# Side-chain swaps in a minibinder for a KilA-N domain protein

Target, a KilA-N DNA-binding domain-containing protein: MLPDESVMSKILLIRGKRVMIDKDLAELYGIPTKRLNEQVKRNLQRFPEDFMFQLTAGEKAEVVAICDHLKRLRFSAALPYVFTEHGAVMLACILNSDRAIAVNIQIVRIFTRMREMVLTHKDILLKLDQVEKRLAGHDEQIALVFEYLKQLLAPPQEPRQKIGFLQ

Starting binder, 82 residues: HDDEIEELEREYEELVQIYFMLMDIEMVVVMQIEEVEEDEDDDESRRRRRRLRRILRIIRRLKRRTIRRLVRVKQKLERARQ

The two are predicted to dock like this:
């Protein structure tokens, strides 16, 4: 079973939802993607639009650009499916193997931790210094991004100053 | 050894929290990009979209760095626990 950080890196942000792509779920569940898609097709009534949806060509292109492990998808004409947490749970139920159950528990726990980490704007501002210190190495471009994020997340101020800072 | 393992476990959990924070920030930035794309297509709007997309790429790079740090800490934990 893959470590949590490997599963976490497979969670994508599409249409404001945290999702996982069919290829990655198939790998985690230990089946070919083609077999995963066949099982979904046989049980389509279990996958409403808020559980599963198909990427547009533009969304596929963005995913390919972001994720090194998915770059080979650019050579396929197929538009992949993505699954929300509930879609991944439903898929595990259909597969009903010991591996699918174990991986699904792992996925649900990761999503639960994400939901439990509801950060206020103040918490995010305090954490930004830690992120810059540990990860950015005081890169000038990254420092400018953090300053923008601090302004975006801060309580409202006199309105027109925020736009001027980034120009 | 037990002190080392506890410190590594603490670092792992802090990095997980940072990763989830970056995911939340990513969502905010994506929503800002979508809001600007609904605006008129003038030079100011195009400049704002380019800036936001640059910021988004940097956030995604930081997410990848955080994952790499998590991998390294996990490897150290596995070695220390042997």
């Amino acid at each position: 079973m893959l470590p949590d950080e490997s599963v976490m890196s497979k969670i994508l942000l599409i249409r404001g939802k945290r999702v996982m792509i069919d290829k990655d779920l198939a790998e985690l569940y230990g089946i070919p993607t083609k077999r995963l898609n066949e099982q979904v097709k046989r049980n389509l009534q279990r996958f409403p639009e808020d559980f599963m949806f198909q990427l547009t060509a533009g969304e596929k292109a963005e995913v390919v650009a972001i994720c090194d492990h998915l770059k080979r998808l650019r050579f396929s004409a197929a538009l992949p499916y993505v699954f929300t947490e509930h879609g991944a749970v439903m898929l595990a139920c259909i597969l009903n193997s010991d591996r699918a159950i174990a991986v699904n528990i792992q996925i649900v726990r990761i999503f639960t931790r994400m939901r439990e980490m509801v950060l206020t704007h103040k918490d995010i501002l305090l954490k930004l210094d830690q992120v810059e210190k540990r990860l950015a190495g005081h890169d000038e471009q990254i420092a400018l991004v953090f300053e923008y994020l601090k302004q975006l997340l801060a309580p409202p101020q006199e309105p027109r100053q925020k736009i001027g800072f980034l120009q | 050894h037990d002190d080392e393992i506890e410190e590594l476990e603490r670092e792992y959990e802090e990095l997980v929290q940072i990763y989830f924070m970056l995911m939340d920030i990513e969502m905010v930035v994506v929503m800002q990009i979508e809001e600007v794309e609904e605006d008129e297509d003038d030079d100011e709007s195009r400049r704002r979209r380019r800036r936001l997309r640059r910021i988004l790429r940097i956030i995604r790079r930081l997410k990848r760095r955080t994952i790499r740090r998590l991998v390294r800490v996990k490897q150290k934990l596995e070695r220390a626990r042997q």

The site is mostly helical. Binder helix 1 runs past target M8, the strand residues L13 and R18, and a stretch from R113 to R134. Helix 2 meets the target from R134 to Y148, and also near E5 and E62.

All structures and binding effects here are computed predictions, not experimental findings. Each mutant is built from the incumbent, the best design so far, and compared with it. Swaps are always in the binder.

## Y12R, Y19W and F20M

Q: On helix 1, Y12 hydrogen-bonds to target E5, Y19 rests against M8 and bonds to its backbone, and F20 lies among target M8, R113, M114 and M117. What do Y12R, Y19W and F20M do together?

A: The mutant ranks lower, and the starting design stays. R12 trades target E5 for L2 and the P3 backbone. W19 reaches more nonpolar surface but loses the hydrogen bond, while M20 occupies much the same patch as before. Flexible methionine may fill it less well than a ring, though no swap is isolated.

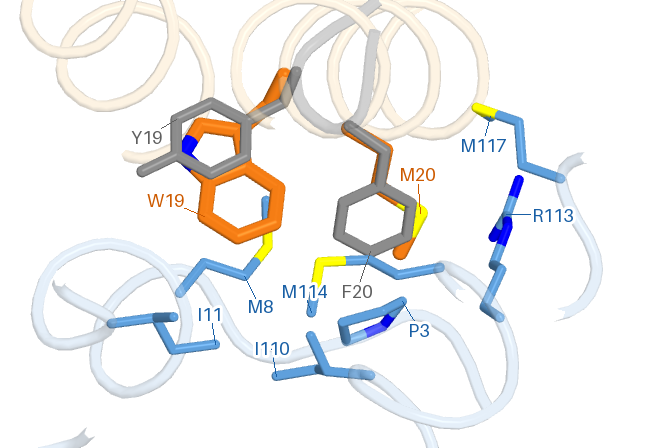
F20M and Y19W near target M8, I110, M114 and M117, with old side chains gray, new ones orange and target residues blue. Each close-up shows one of several predicted models, with close polar atoms joined by dashes; the discussion ignores those that don't recur across predictions.

## I18D, Y19W and E26Q

Q: On helix 1, I18 touches target V131, Y19 meets M8, and E26 leans on L13. How does a mutant with I18D, Y19W and E26Q fare?

A: It comes out ahead in the prediction and becomes the incumbent. D18 keeps target V131 and adds a salt bridge to R134. W19 covers target M8 and I11, and Q26 stays on L13. The new charge pair is a plausible cause, but the credit cannot be divided, and Y19W also appears in the lower-ranked first mutant.

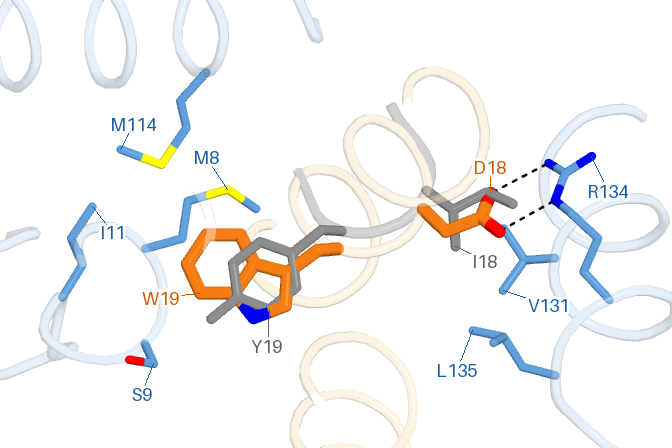
I18D and Y19W with target M8, I11, V131 and R134.

## D24I, L70K and V71N

Q: D24 on helix 1 forms a salt bridge with target R18. On helix 2, L70 sits against target E5, which V71 only grazes. What follows from D24I, L70K and V71N?

A: Predicted binding is greatly reduced. The pose shifts as I24 settles among target M114, M117, V118 and I124. K70 finds no lasting partner, and N71 bonds to the target's I66 backbone. Binder Y12 and E13 lose their polar links to target E5 and R113. The new nonpolar contacts apparently cannot repay these losses and the missing R18 bridge.

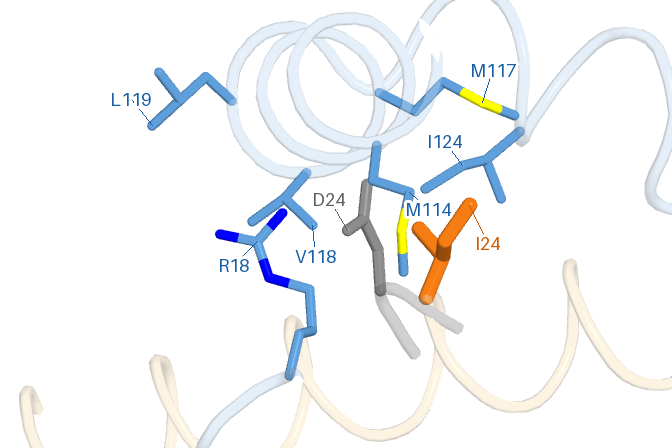
D24I with target R18, M114, M117, V118 and I124.

## R60N

Q: R60 on helix 2 pairs with target E62 and touches I66. What happens with a shorter, neutral asparagine?

A: Predicted binding is essentially unchanged, so the incumbent stays. N60 keeps target I66 but gives up the salt bridge, which suggests that this charge pair adds little.

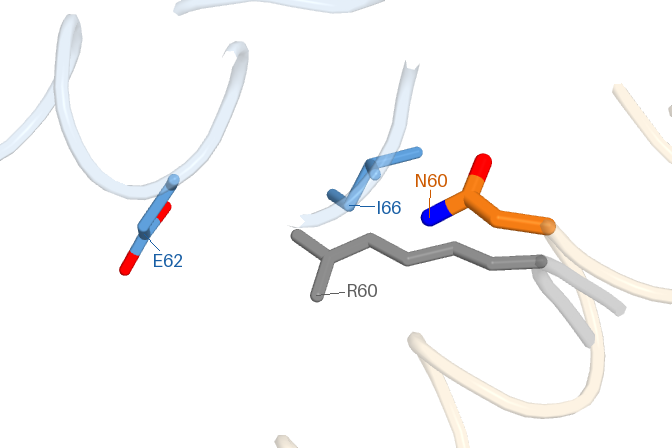
R60N beside target E62 and I66.

## D18W, V29Y and R69Y

Q: D18 pairs with target R134, and V29, further along helix 1, brushes L149 and L152. R69 on helix 2 bonds to the target's R134 backbone and touches L135. How do D18W, V29Y and R69Y rank?

A: They rank worse, and none is kept. In a shifted pose, W18 meets target V131, L135 and F146, Y29 meets L153, and Y69 bonds to D139. Both polar links from these positions to R134 vanish, and binder I25, V28 and Q32 lose leucine contacts. The bulky rings may be pushing the helices out of place.

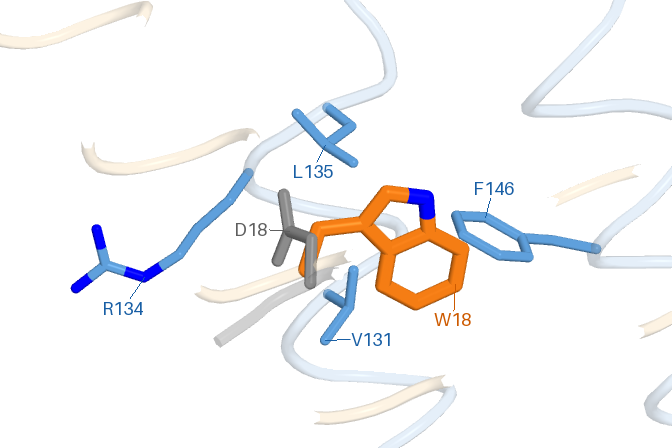
D18W with target V131, R134, L135 and F146.

## E14W, V28M and Q32I

Q: Along helix 1, E14 forms a salt bridge with target R134, V28 touches L153, and Q32 touches L152. What is the effect of E14W, V28M and Q32I?

A: The mutant ranks about level and is not adopted. W14 lies against target R134 without a charge pair, M28 adds I124, and I32 keeps L152. Binder D18 may satisfy the arginine well enough, or gains and losses may cancel.

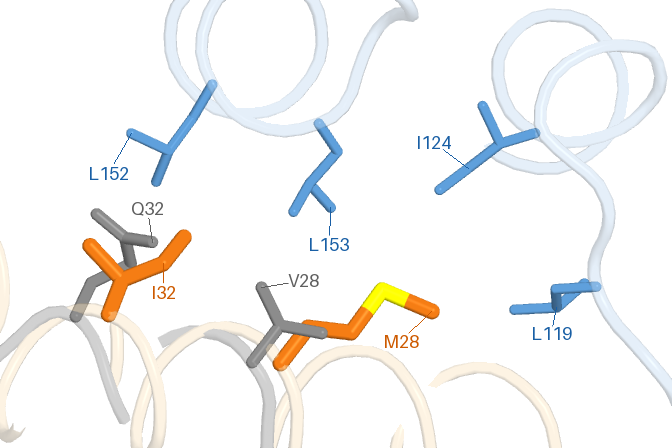
V28M and Q32I near target I124, L152 and L153.

## V16D, F20V and I58M

Q: On helix 1, V16 contacts target M8, and F20 contacts R113, M114 and M117. I58 on helix 2 meets target V145. Where do V16D, F20V and I58M leave the design?

A: It falls far behind in the prediction. The placement of the binder is too uncertain for new contacts to be read. A charge beside target M8 and a smaller side chain at position 20 could both weaken nonpolar packing, but this remains conjecture.

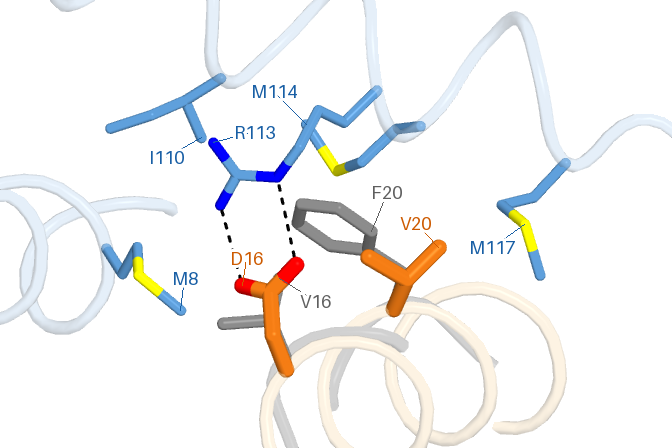
F20V and V16D with target M8, R113, M114 and M117.

## I25M

Q: I25 on helix 1 nestles against target L149 and L153. How does methionine compare?

A: The two rank about equally, and I25 stays. M25 keeps both leucines and reaches target L128, while binder V28 loses L153. This leucine-rich surface seems to accept either nonpolar shape.

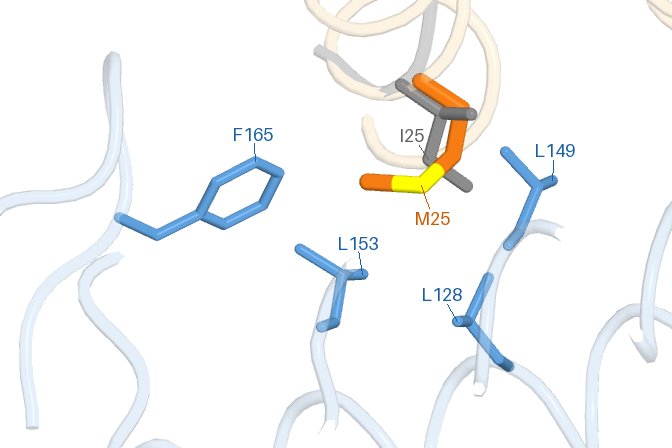
I25M among target L128, L149 and L153.

## F20S, L22A and R48Y

Q: F20 lies on target R113, M114 and M117. Its neighbour L22 skims target V131 and L135, and R48 on helix 2 skims Y148 and L152. What comes of F20S, L22A and R48Y?

A: The swaps are expected to reduce affinity sharply. S20 hardly reaches the target methionines, A22 has no consistent contact, and Y48 hydrogen-bonds to target Y148. Lost nonpolar bulk is the likely cause. Every mutant that replaces F20 ranks lower, although each carries other swaps too.

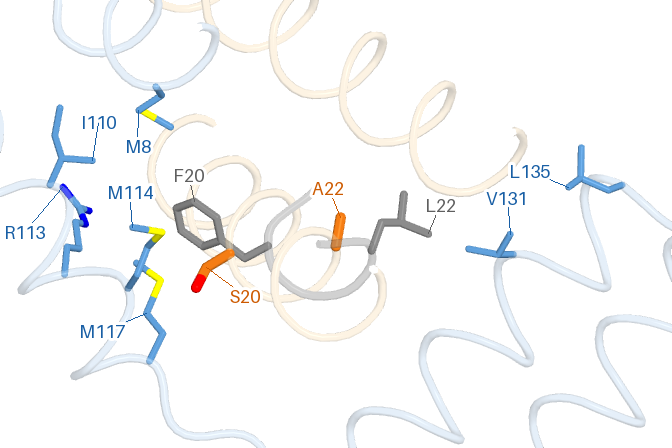
F20S and L22A near target M114, M117, V131 and L135.

## R48L

Q: R48 makes only glancing contact with target Y148 and L152. What does R48L do by itself?

A: Predicted binding holds steady, and the swap is not kept. L48 makes no persistent target contact, so the position probably lies at the fringe of the interface.

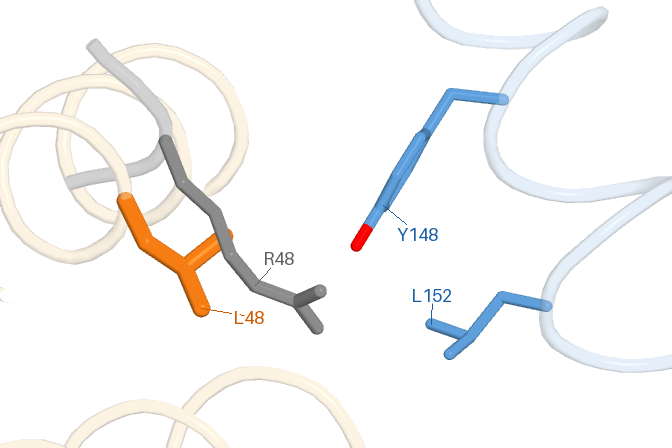
R48L near target Y148 and L152.

## E14D, L70F and K74R

Q: E14 on helix 1 pairs with target R134. Late in helix 2, L70 touches target E5, and K74 touches P3 and E5. How do E14D, L70F and K74R fare?

A: The mutant ranks far lower and is dropped. D14 retains the salt bridge, F70 adds target M8, and R74 pairs with E5, while binder V16 loses M8. The ring may crowd that corner, but the contacts do not explain so large a fall.

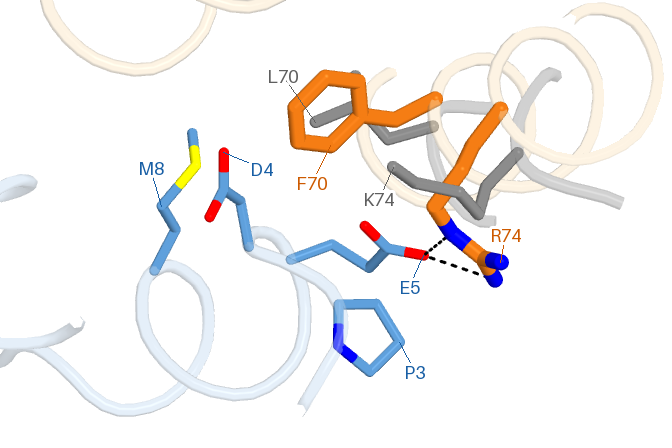
K74R and L70F with target P3, D4, E5 and M8.

## M23F

Q: M23, midway along helix 1, touches target I11. What happens when it becomes phenylalanine?

A: Predicted binding is improved, and this mutant is the new incumbent. F23 spans target I11, L12, L13, R18 and M114, and binder W19 gains M114 too. The broad, rigid ring probably fills the space between the target's strands and helix better than methionine does. Here the gain belongs to a single swap.

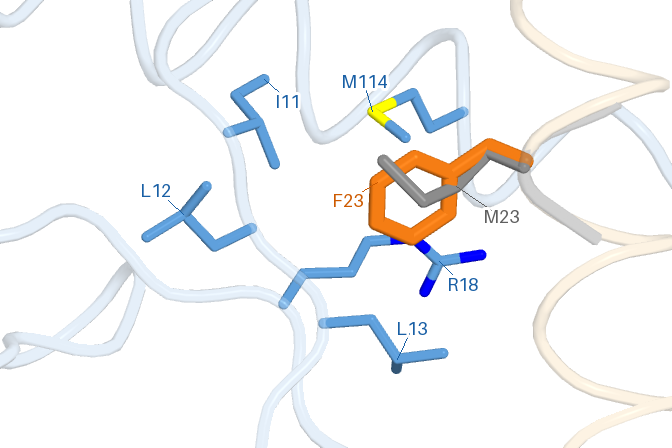
M23F with target I11, L12, L13, R18 and M114.

## T66A

Q: T66 on helix 2 just brushes target L135. What does alanine change?

A: The ranking hardly moves, so T66 stays. A66 sits against target L135, as does binder R65. The threonine hydroxyl appears unnecessary, and the closer fit brings no clear benefit.

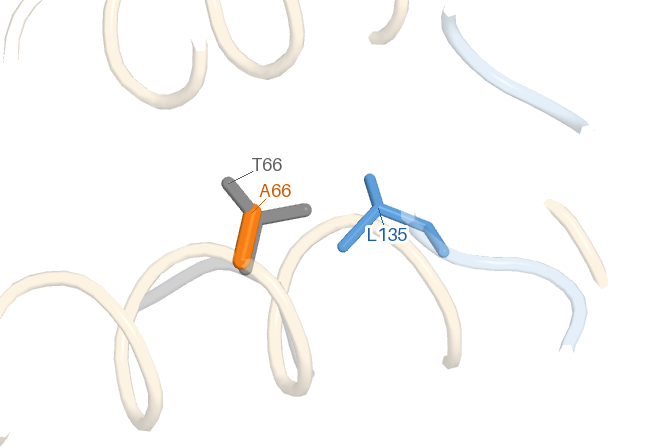
T66A beside target L135.

## M27E

Q: M27 on helix 1 rests on target L13. How does a negatively charged glutamate do there?

A: No real change in affinity is expected, and M27 is retained. E27 keeps target L13 and forms a salt bridge with R18. Binder D24 already pairs with that arginine in the incumbent, so another acid may have little to add.

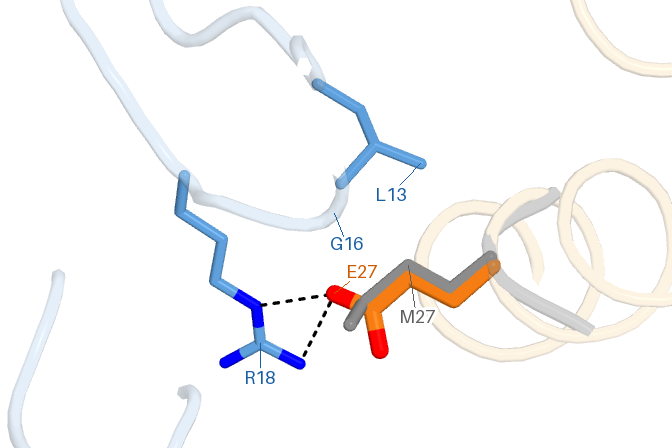
M27E with target L13, G16 and R18.

## V71A

Q: V71 on helix 2 is only just within reach of target E5. What does trimming it to alanine do?

A: The mutant ties with the incumbent, which stays. A71 is similarly remote from target E5, suggesting that neither side chain contributes much.

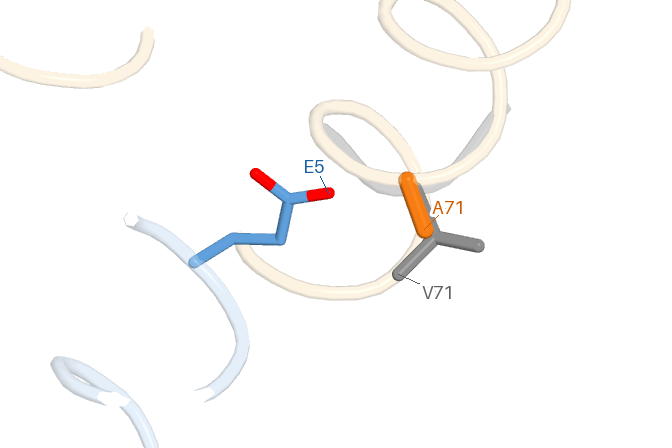
V71A near target E5.

## V16M, R54Y and R64K

Q: V16 on helix 1 touches target M8. On helix 2, R54 has no regular partner and R64 grazes target I66. What results from V16M, R54Y and R64K?

A: Predicted binding is about the same, and the swaps are not kept. M16 adds target D4, Y54 meets V145, and K64 bonds to the I66 backbone and pairs with D68. Binder M21 and L52 lose target L119 and Y148, which may offset those gains.

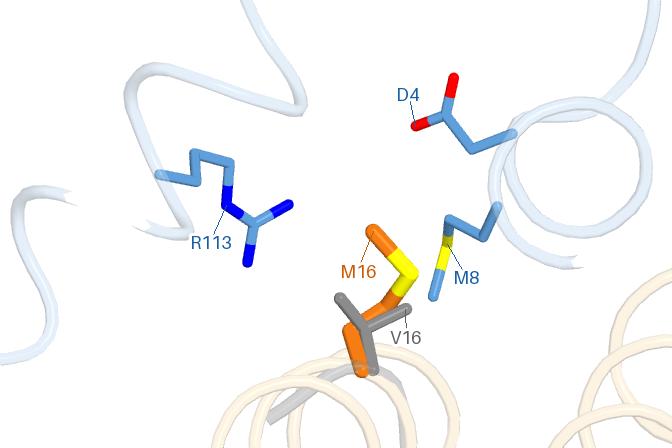
V16M with target D4, M8 and R113.

## The final design and what the target wants

The best design carries I18D, Y19W, E26Q and M23F. It ranks far higher than the start, and its interface is predicted with confidence.

Final sequence: HDDEIEELEREYEELVQDWFMLFDIQMVVVMQIEEVEEDEDDDESRRRRRRLRRILRIIRRLKRRTIRRLVRVKQKLERARQ

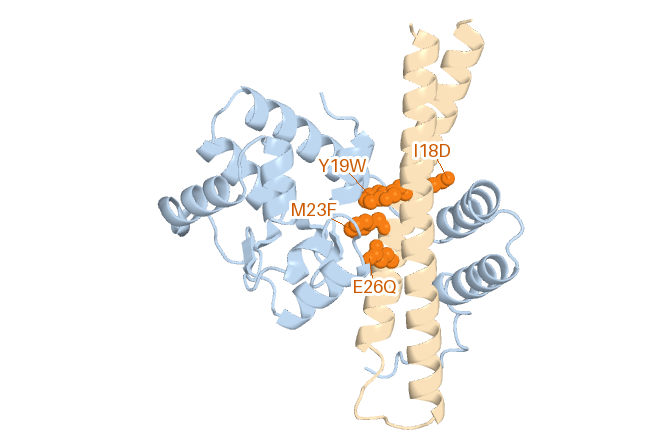
The final complex, with the target pale blue, the binder pale orange and side chains that differ from the start as orange spheres.

The predictions favor a nonpolar, aromatic-rich face on helix 1. The clearest evidence is for phenylalanine at binder position 23, against target I11, L12, L13, R18 and M114. Beside it, F20 covers target M114 and M117, and W19 covers M8 and M114, though neither is tested alone. Binder M21 and I25 extend this face to the target's leucines, with methionine also tolerated at 25. On helix 2, I55, I58 and L62 supply aliphatic packing against target I142, V145 and F146, mostly untested by swaps.

Acids flank this face in the favored design: binder D18 and E14 meet target R134, D24 meets R18, and E13 meets R113. Extra salt bridges do not necessarily help, and binder positions 27, 48, 60, 66 and 71 each tolerate a single swap with little predicted effect.

On the weaker evidence of combined swaps, the predictions argue against shrinking F20, putting a charge at 16, replacing D18 or D24 with nonpolar side chains, or exchanging L70 for lysine or phenylalanine.